Swapping side chains on a minibinder for a HicB-like antitoxin

The target is a HicB-like antitoxin domain-containing protein from Bacillales, possibly a single domain of it.

Target sequence: MIKAYTYPVIFALEDTETDEGDFPVYIRIPDLMDAGFSFAASAGNTEDDILAIASDCMKMSLADGLRRDLQAPIASKLDNVDLKRHLSRYDDEDINLKSIAIEWIKTEV

Starting binder: MEIIIFERGGNTYEIITEPIIFDGKERWLATLYIYDADGNLLKERQIIFKYEQDMKDYVAEIINQ

The two are predicted to dock like this:
């Protein structure tokens, strides 16, 4: 049975232009990451269909975790999304970000 | 805090902007809500910008779609 899931997704735009003239975008799904789901992070750039990448990322993460009998977490409300916990890639410095966006992304699994 | 409300194509757009402190630094927050004619929430998005002008450009882009 196909079921719909909606989670807040963090999109972090790096303030460092690539050689191709676009900017990296990091994708994080904190509720899935906190619940122990694999594949709940991805990346793209400003030339990609980044919303589609985020939806596919969420779909893969949920498909894997639900197959392993993990429970789909309750989606956080906007005020409860921790923007820093899942964005640090480097222990000794933060990524130089131009913007951080939160958007609710729906997928079907 | 500034609030901009307008209607387009039967939907109601609400844009809320404000300066904030994020990670000890001044940033600019924009929150977008879009509702259909029945009052159902269609879209919710929040963006924290490093630069105030980028926030203003985003708001202008939404208004001028």
């Amino acid at each position: 049975m196909i079921k719909a899931y909606t989670y807040p997704v963090i999109f972090a735009l790096e303030d460092t232009e690539t050689d191709e003239g676009d900017f990296p975008v990091y994708i994080r799904i904190p509720d899935l990451m906190d619940a122990g789901f694999s594949f709940a992070a991805s990346a793209g750039n400003t030339e990609d269909d980044i919303l589609a990448i985020a939806s596919d990322c969420m779909k893969m993460s949920l498909a894997d975790g639900l197959r392993r009998d993990l429970q789909a977490p309750i989606a956080s409300k906007l005020d409860n999304v921790d923007l820093k916990r899942h964005l640090s890639r480097y222990d000794d410095e933060d990524i130089n970000l131009k913007s951080i966006a939160i958007e609710w992304i729906k997928t079907e699994v | 805090m500034e609030i901009i409300i307008f209607e387009r194509g039967g939907n109601t757009y609400e844009i809320i902007t404000e300066p904030i402190i994020f990670d000890g630094k001044e940033r600019w927050l924009a929150t977008l809500y879009i509702y259909d004619a029945d009052g159902n929430l269609l879209k919710e998005r929040q963006i924290i910008f490093k630069y105030e002008q980028d926030m203003k450009d985003y708001v202008a882009e939404i208004i001028n779609q």

All structures here are computed, and every change in binding is a prediction rather than a measurement.

The first step puts aspartate in place of both Glu44 and Arg45 of the binder, and histidine in place of Phe49. This is likely very detrimental to binding relative to the starting design, which remains the reference, meaning the best design so far. The original residues lie along one strand and meet the target's Trp104, Glu103 and Ser99, respectively. The variant cannot be placed reliably. Turning Arg45's salt bridge into an encounter between two acids is a plausible cause, though the swaps cannot be separated.

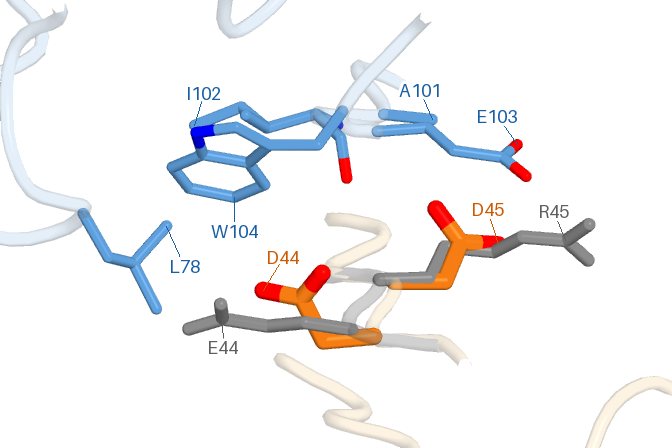
Aspartates at binder positions 44 and 45, laid onto the earlier pose near Glu103 and Trp104, with old side chains gray, new ones orange and target residues blue. Each close-up shows one of several predicted models, with close polar atoms joined by dashes; the discussion ignores those that don't recur across predictions.

Next, lysine in place of Asp54 is predicted to strongly disfavor binding. From the binder's helix, Asp54 forms a salt bridge with the target's Lys98. Lysine presumably brings repulsion instead, and no convincing complex emerges.

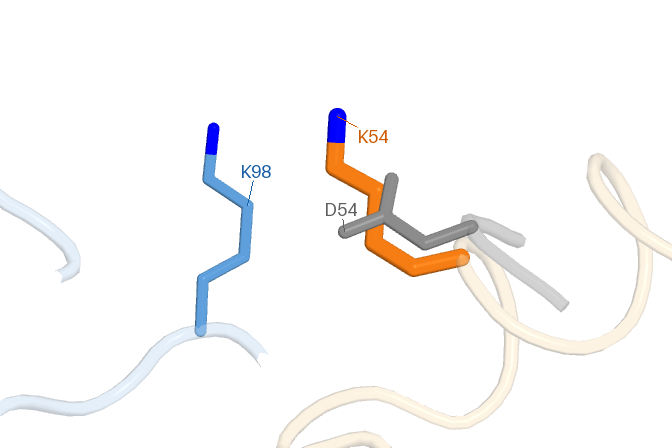
Lysine in place of Asp54, with the target's Lys98.

With glutamine in place of both Phe22 and Lys50, and glutamate in place of Arg45, predicted affinity is much lower. Phe22 rests against the target's Leu83, Lys84 and Ile100. Lys50, in a loop, pairs with the target's Asp15 and hydrogen-bonds to Asn96 and the backbone of Lys98. The variant's pose is uncertain, and any of the swaps could be responsible.

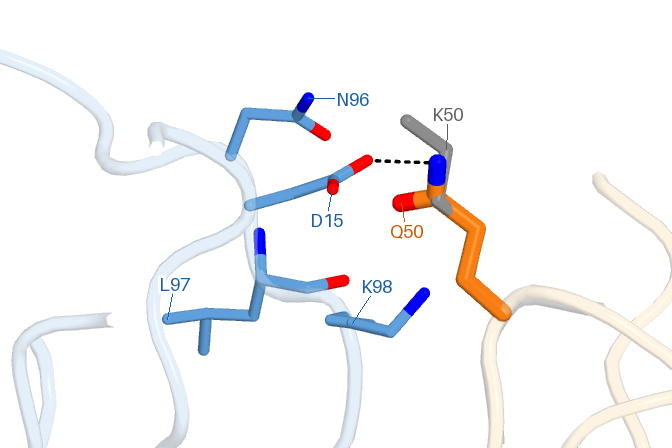
Glutamine in place of Lys50, with the target's Asp15, Asn96 and Lys98.

Lysine in place of Arg45 is likely beneficial for binding, and this design becomes the reference. The salt bridge to the target's Glu103 survives, and the lysine also lies against that residue, which may indicate a snugger fit.

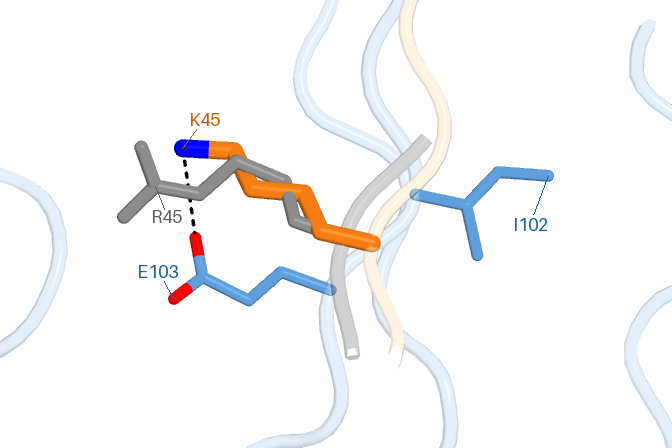
Lysine in place of Arg45, with the target's Ile102 and Glu103.

Threonine in place of Ile47 disfavors binding in the model, so isoleucine stays. Either side chain sits on the target's Ala101, and the binder's Lys25 even gains a salt bridge to the target's Asp94. These contacts do not explain the decline.

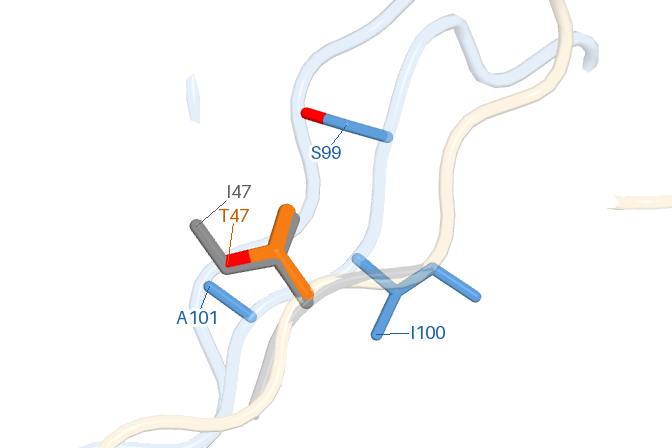
Threonine in place of Ile47, with the target's Ser99, Ile100 and Ala101.

Glutamate in place of each of Asp23, Gln46 and Asp54 gives a much lower computed affinity. Glu46 keeps the contact with the target's Leu78 and the backbone hydrogen bond to Ile102, and Glu54 still pairs with Lys98. The visible loss is in a binder loop, where Glu23 touches the target's Lys84 without aspartate's salt bridge. That may contribute, but this step does not isolate it.

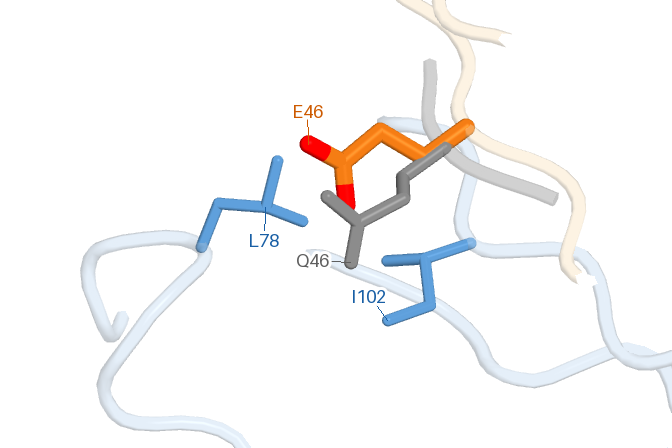
Glutamate in place of Gln46, with the target's Leu78 and Ile102.

The next step combines tryptophan in place of Phe22, leucine in place of Ile47 and glutamate in place of Tyr51. It is likely highly detrimental to binding, and yields no dependable pose. Tyr51 hydrogen-bonds to the target's Asp15, which glutamate could repel. The bulkier ring at 22 or the reshaped side chain over the target's Ala101 might also fit poorly.

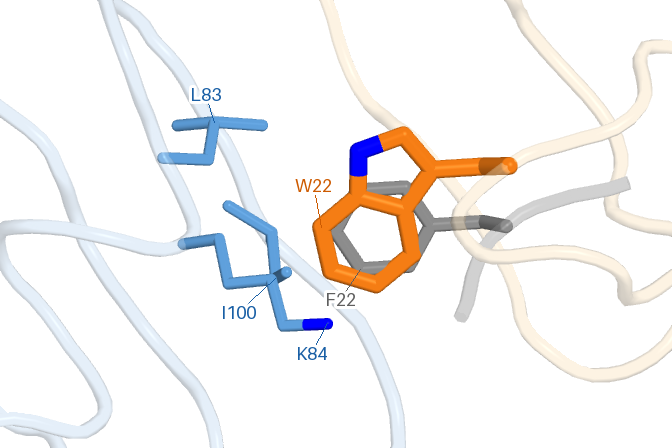
Tryptophan in place of Phe22, with the target's Leu83, Lys84 and Ile100.

Lysine in place of Glu44 is expected to work heavily against binding. In the reference, the glutamate lies against the target's Leu78 and Trp104, while lysine keeps only Trp104. That seems a small loss for so large a drop, so the charge reversal may matter in ways the contacts do not show.

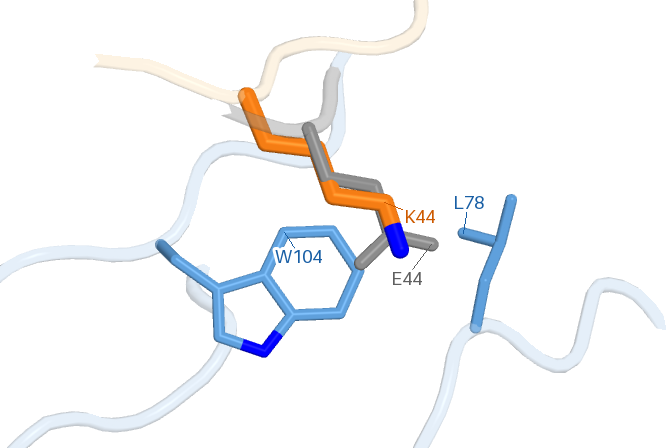
Lysine in place of Glu44, with the target's Leu78 and Trp104.

With arginine in place of Lys50, predicted affinity is about the same, and the reference keeps its lysine. Arginine reproduces the contacts with the target's Asp15, Asn96 and Lys98, suggesting that either long, positive side chain serves here.

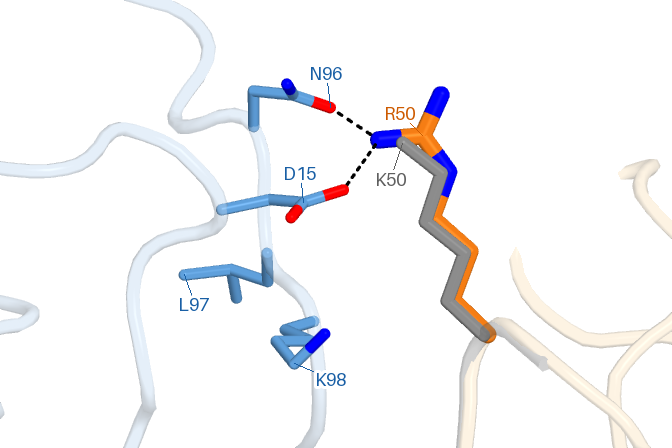
Arginine in place of Lys50, with the target's Asp15, Asn96 and Lys98.

Histidine in place of Tyr51 is likely detrimental to binding. The shorter ring only grazes the target's Asp15, apparently unable to make the hydrogen bond that tyrosine's hydroxyl can. The salt bridge from the binder's Asp54 to the target's Lys98 disappears too.

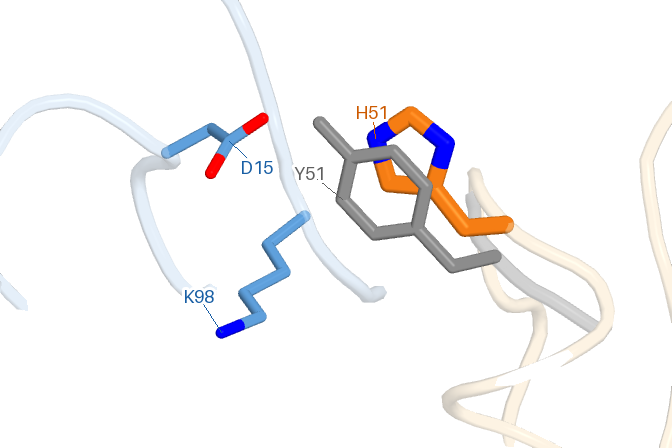
Histidine in place of Tyr51, with the target's Asp15 and Lys98.

Phenylalanine in place of Tyr33 has a roughly neutral influence on modelled binding and is not kept. This strand residue only brushes the target's Leu78, so little seems to be lost when the hydroxyl goes and the contact fades.

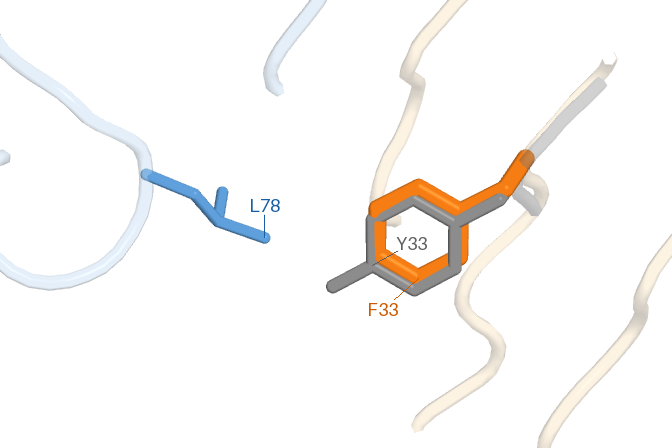
Phenylalanine in place of Tyr33, with the target's Leu78.

Then come glutamine in place of Glu26 and arginine in place of both Lys45 and Gln46. Predicted affinity is higher, and all three swaps enter the reference. Position 26 has no lasting contact with the target before or after, and Arg45 engages Glu103 as the lysine did. Arg46 keeps the backbone bond and the Leu78 contact while also settling against the target's Asp79 and Ile102. Nearby, the binder's Glu44 trades packing on Trp104 for a hydrogen bond to it. A positive charge beside Asp79 is an appealing explanation, but the credit belongs to the set.

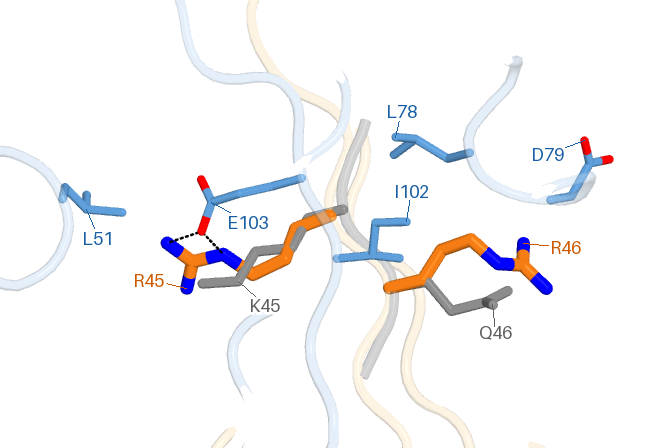
Arginines in place of Lys45 and Gln46, with the target's Leu78, Asp79, Ile102 and Glu103.

Threonine in place of Ile47, tried on this new reference, is likely beneficial for binding and is carried forward. It again sits on the target's Ala101, while the neighboring Arg46 comes away from the target's Leu78. The contacts offer no clear reason for the gain. Since the same swap was unfavorable earlier, its effect appears to depend on the surrounding residues.

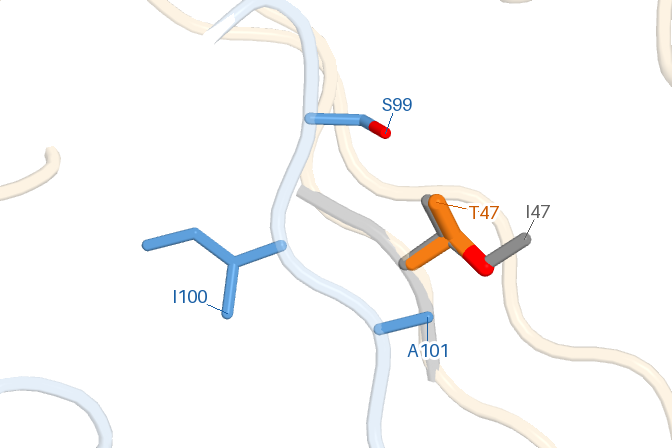
Threonine in place of Ile47, with the target's Ser99, Ile100 and Ala101.

Arginine in place of Asp23 sharply disfavors binding in the prediction. Aspartate forms a salt bridge with the target's Lys84, despite lying near the like-charged Asp94. Arginine merely skims Lys84, Asp92 and Glu93, so those acids apparently offer no substitute for the lost pairing.

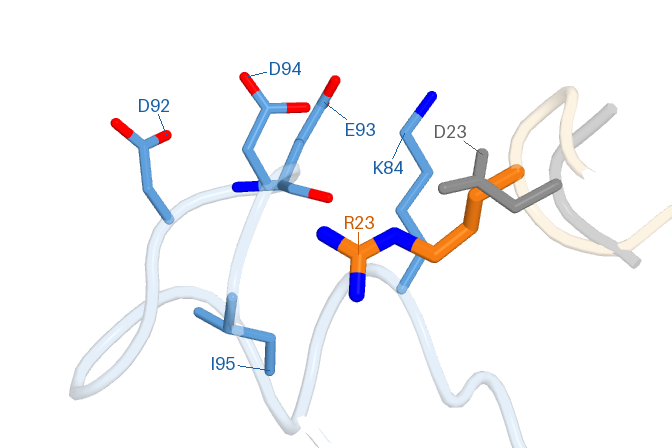
Arginine in place of Asp23, with the target's Lys84, Asp92, Glu93 and Asp94.

With asparagine in place of Arg45, computed affinity is far lower. A hydrogen bond to the target's Glu103 replaces both the salt bridge and the packing. A short, neutral side chain seems a poor partner for this acid.

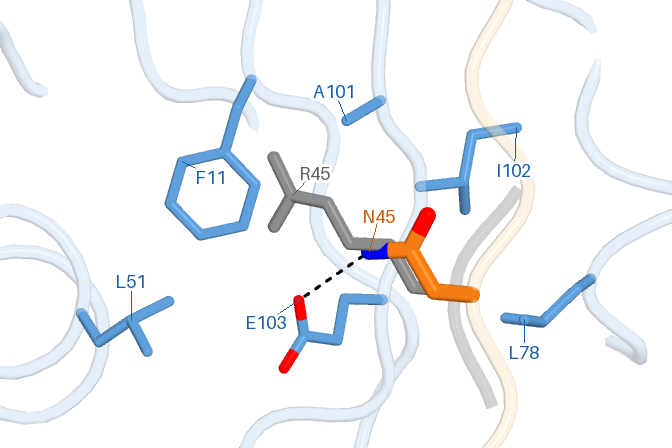
Asparagine in place of Arg45, with the target's Ala101, Ile102 and Glu103.

Alanine in place of Phe22, tyrosine in place of Phe49 and histidine in place of Tyr51 are together likely detrimental to binding. Alanine loses touch with the target's Leu83, Lys84 and Ile100, while Tyr49 still covers Ser99. His51 again hardly reaches the target's Asp15, and the binder's Lys50 loses its salt bridge there. Histidine was unfavorable alone, so the cost of the alanine is unclear.

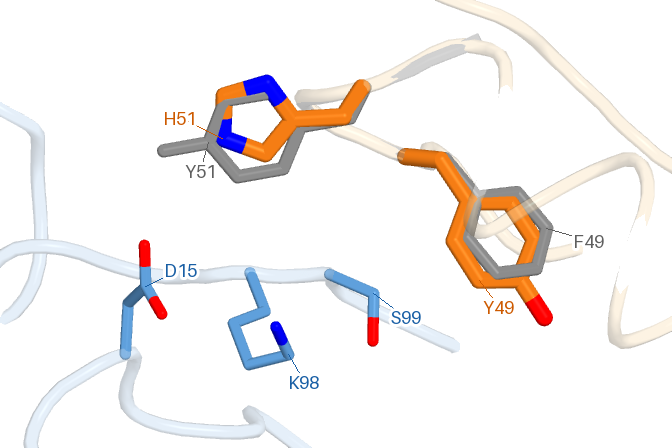
Tyrosine in place of Phe49 and histidine in place of Tyr51, with the target's Asp15, Lys98 and Ser99.

Methionine in place of Arg45 is predicted to disfavor binding. It lies against the target's Glu103 but cannot form a salt bridge. The drop is smaller than with asparagine, which suggests that length helps here and positive charge adds to it.

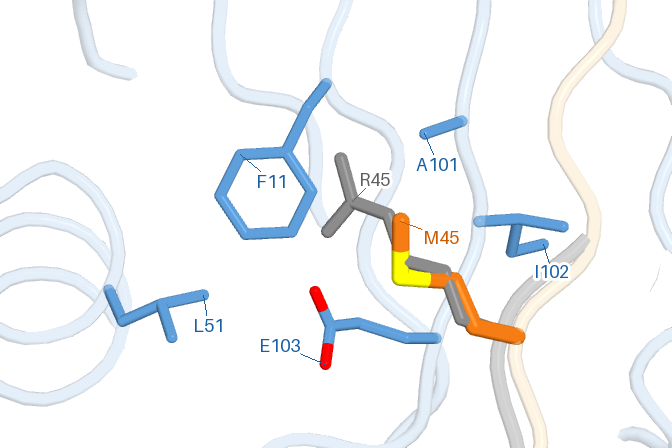
Methionine in place of Arg45, with the target's Ala101, Ile102 and Glu103.

The best design overall carries glutamine in place of Glu26, arginine in place of Gln46 and threonine in place of Ile47, with position 45 back at its original arginine. It is predicted to bind far better than the starting design. In its confidently modelled interface, Arg46 forms a salt bridge with the target's Asp79.

Final binder: MEIIIFERGGNTYEIITEPIIFDGKQRWLATLYIYDADGNLLKERRTIFKYEQDMKDYVAEIINQ

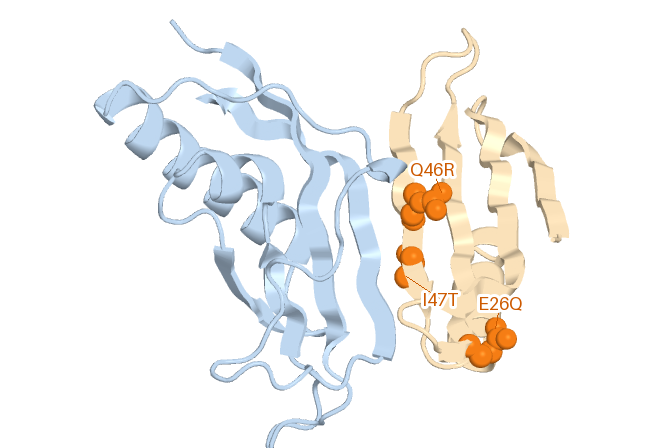
The whole final complex, with the target pale blue, the binder pale orange and side chains that differ from the start as orange spheres.

The predictions favor a binder strand that pairs with the target's own, through backbone hydrogen bonds from positions 46, 48 and 50 to the target's Ile102, Ile100 and Lys98. Around it, they favor matched charges: lysine or arginine at 45 for Glu103 and at 50 for Asp15, and aspartate at 23 for Lys84 and at 54 for Lys98. The best design also pairs Lys43 with the target's Glu103 and Arg46 with Asp79, though neither is tested alone.

Glutamate is preferred at 44, beside the target's Trp104, and tyrosine at 51, reaching Asp15. Phenylalanines at 22 and 49 supply packing, although they are only ever changed alongside other residues, and threonine at 47 is favored only in the later setting that includes Arg46. The modelled results argue against a positive charge at 23, 44 or 54, a neutral side chain at 45, and histidine at 51.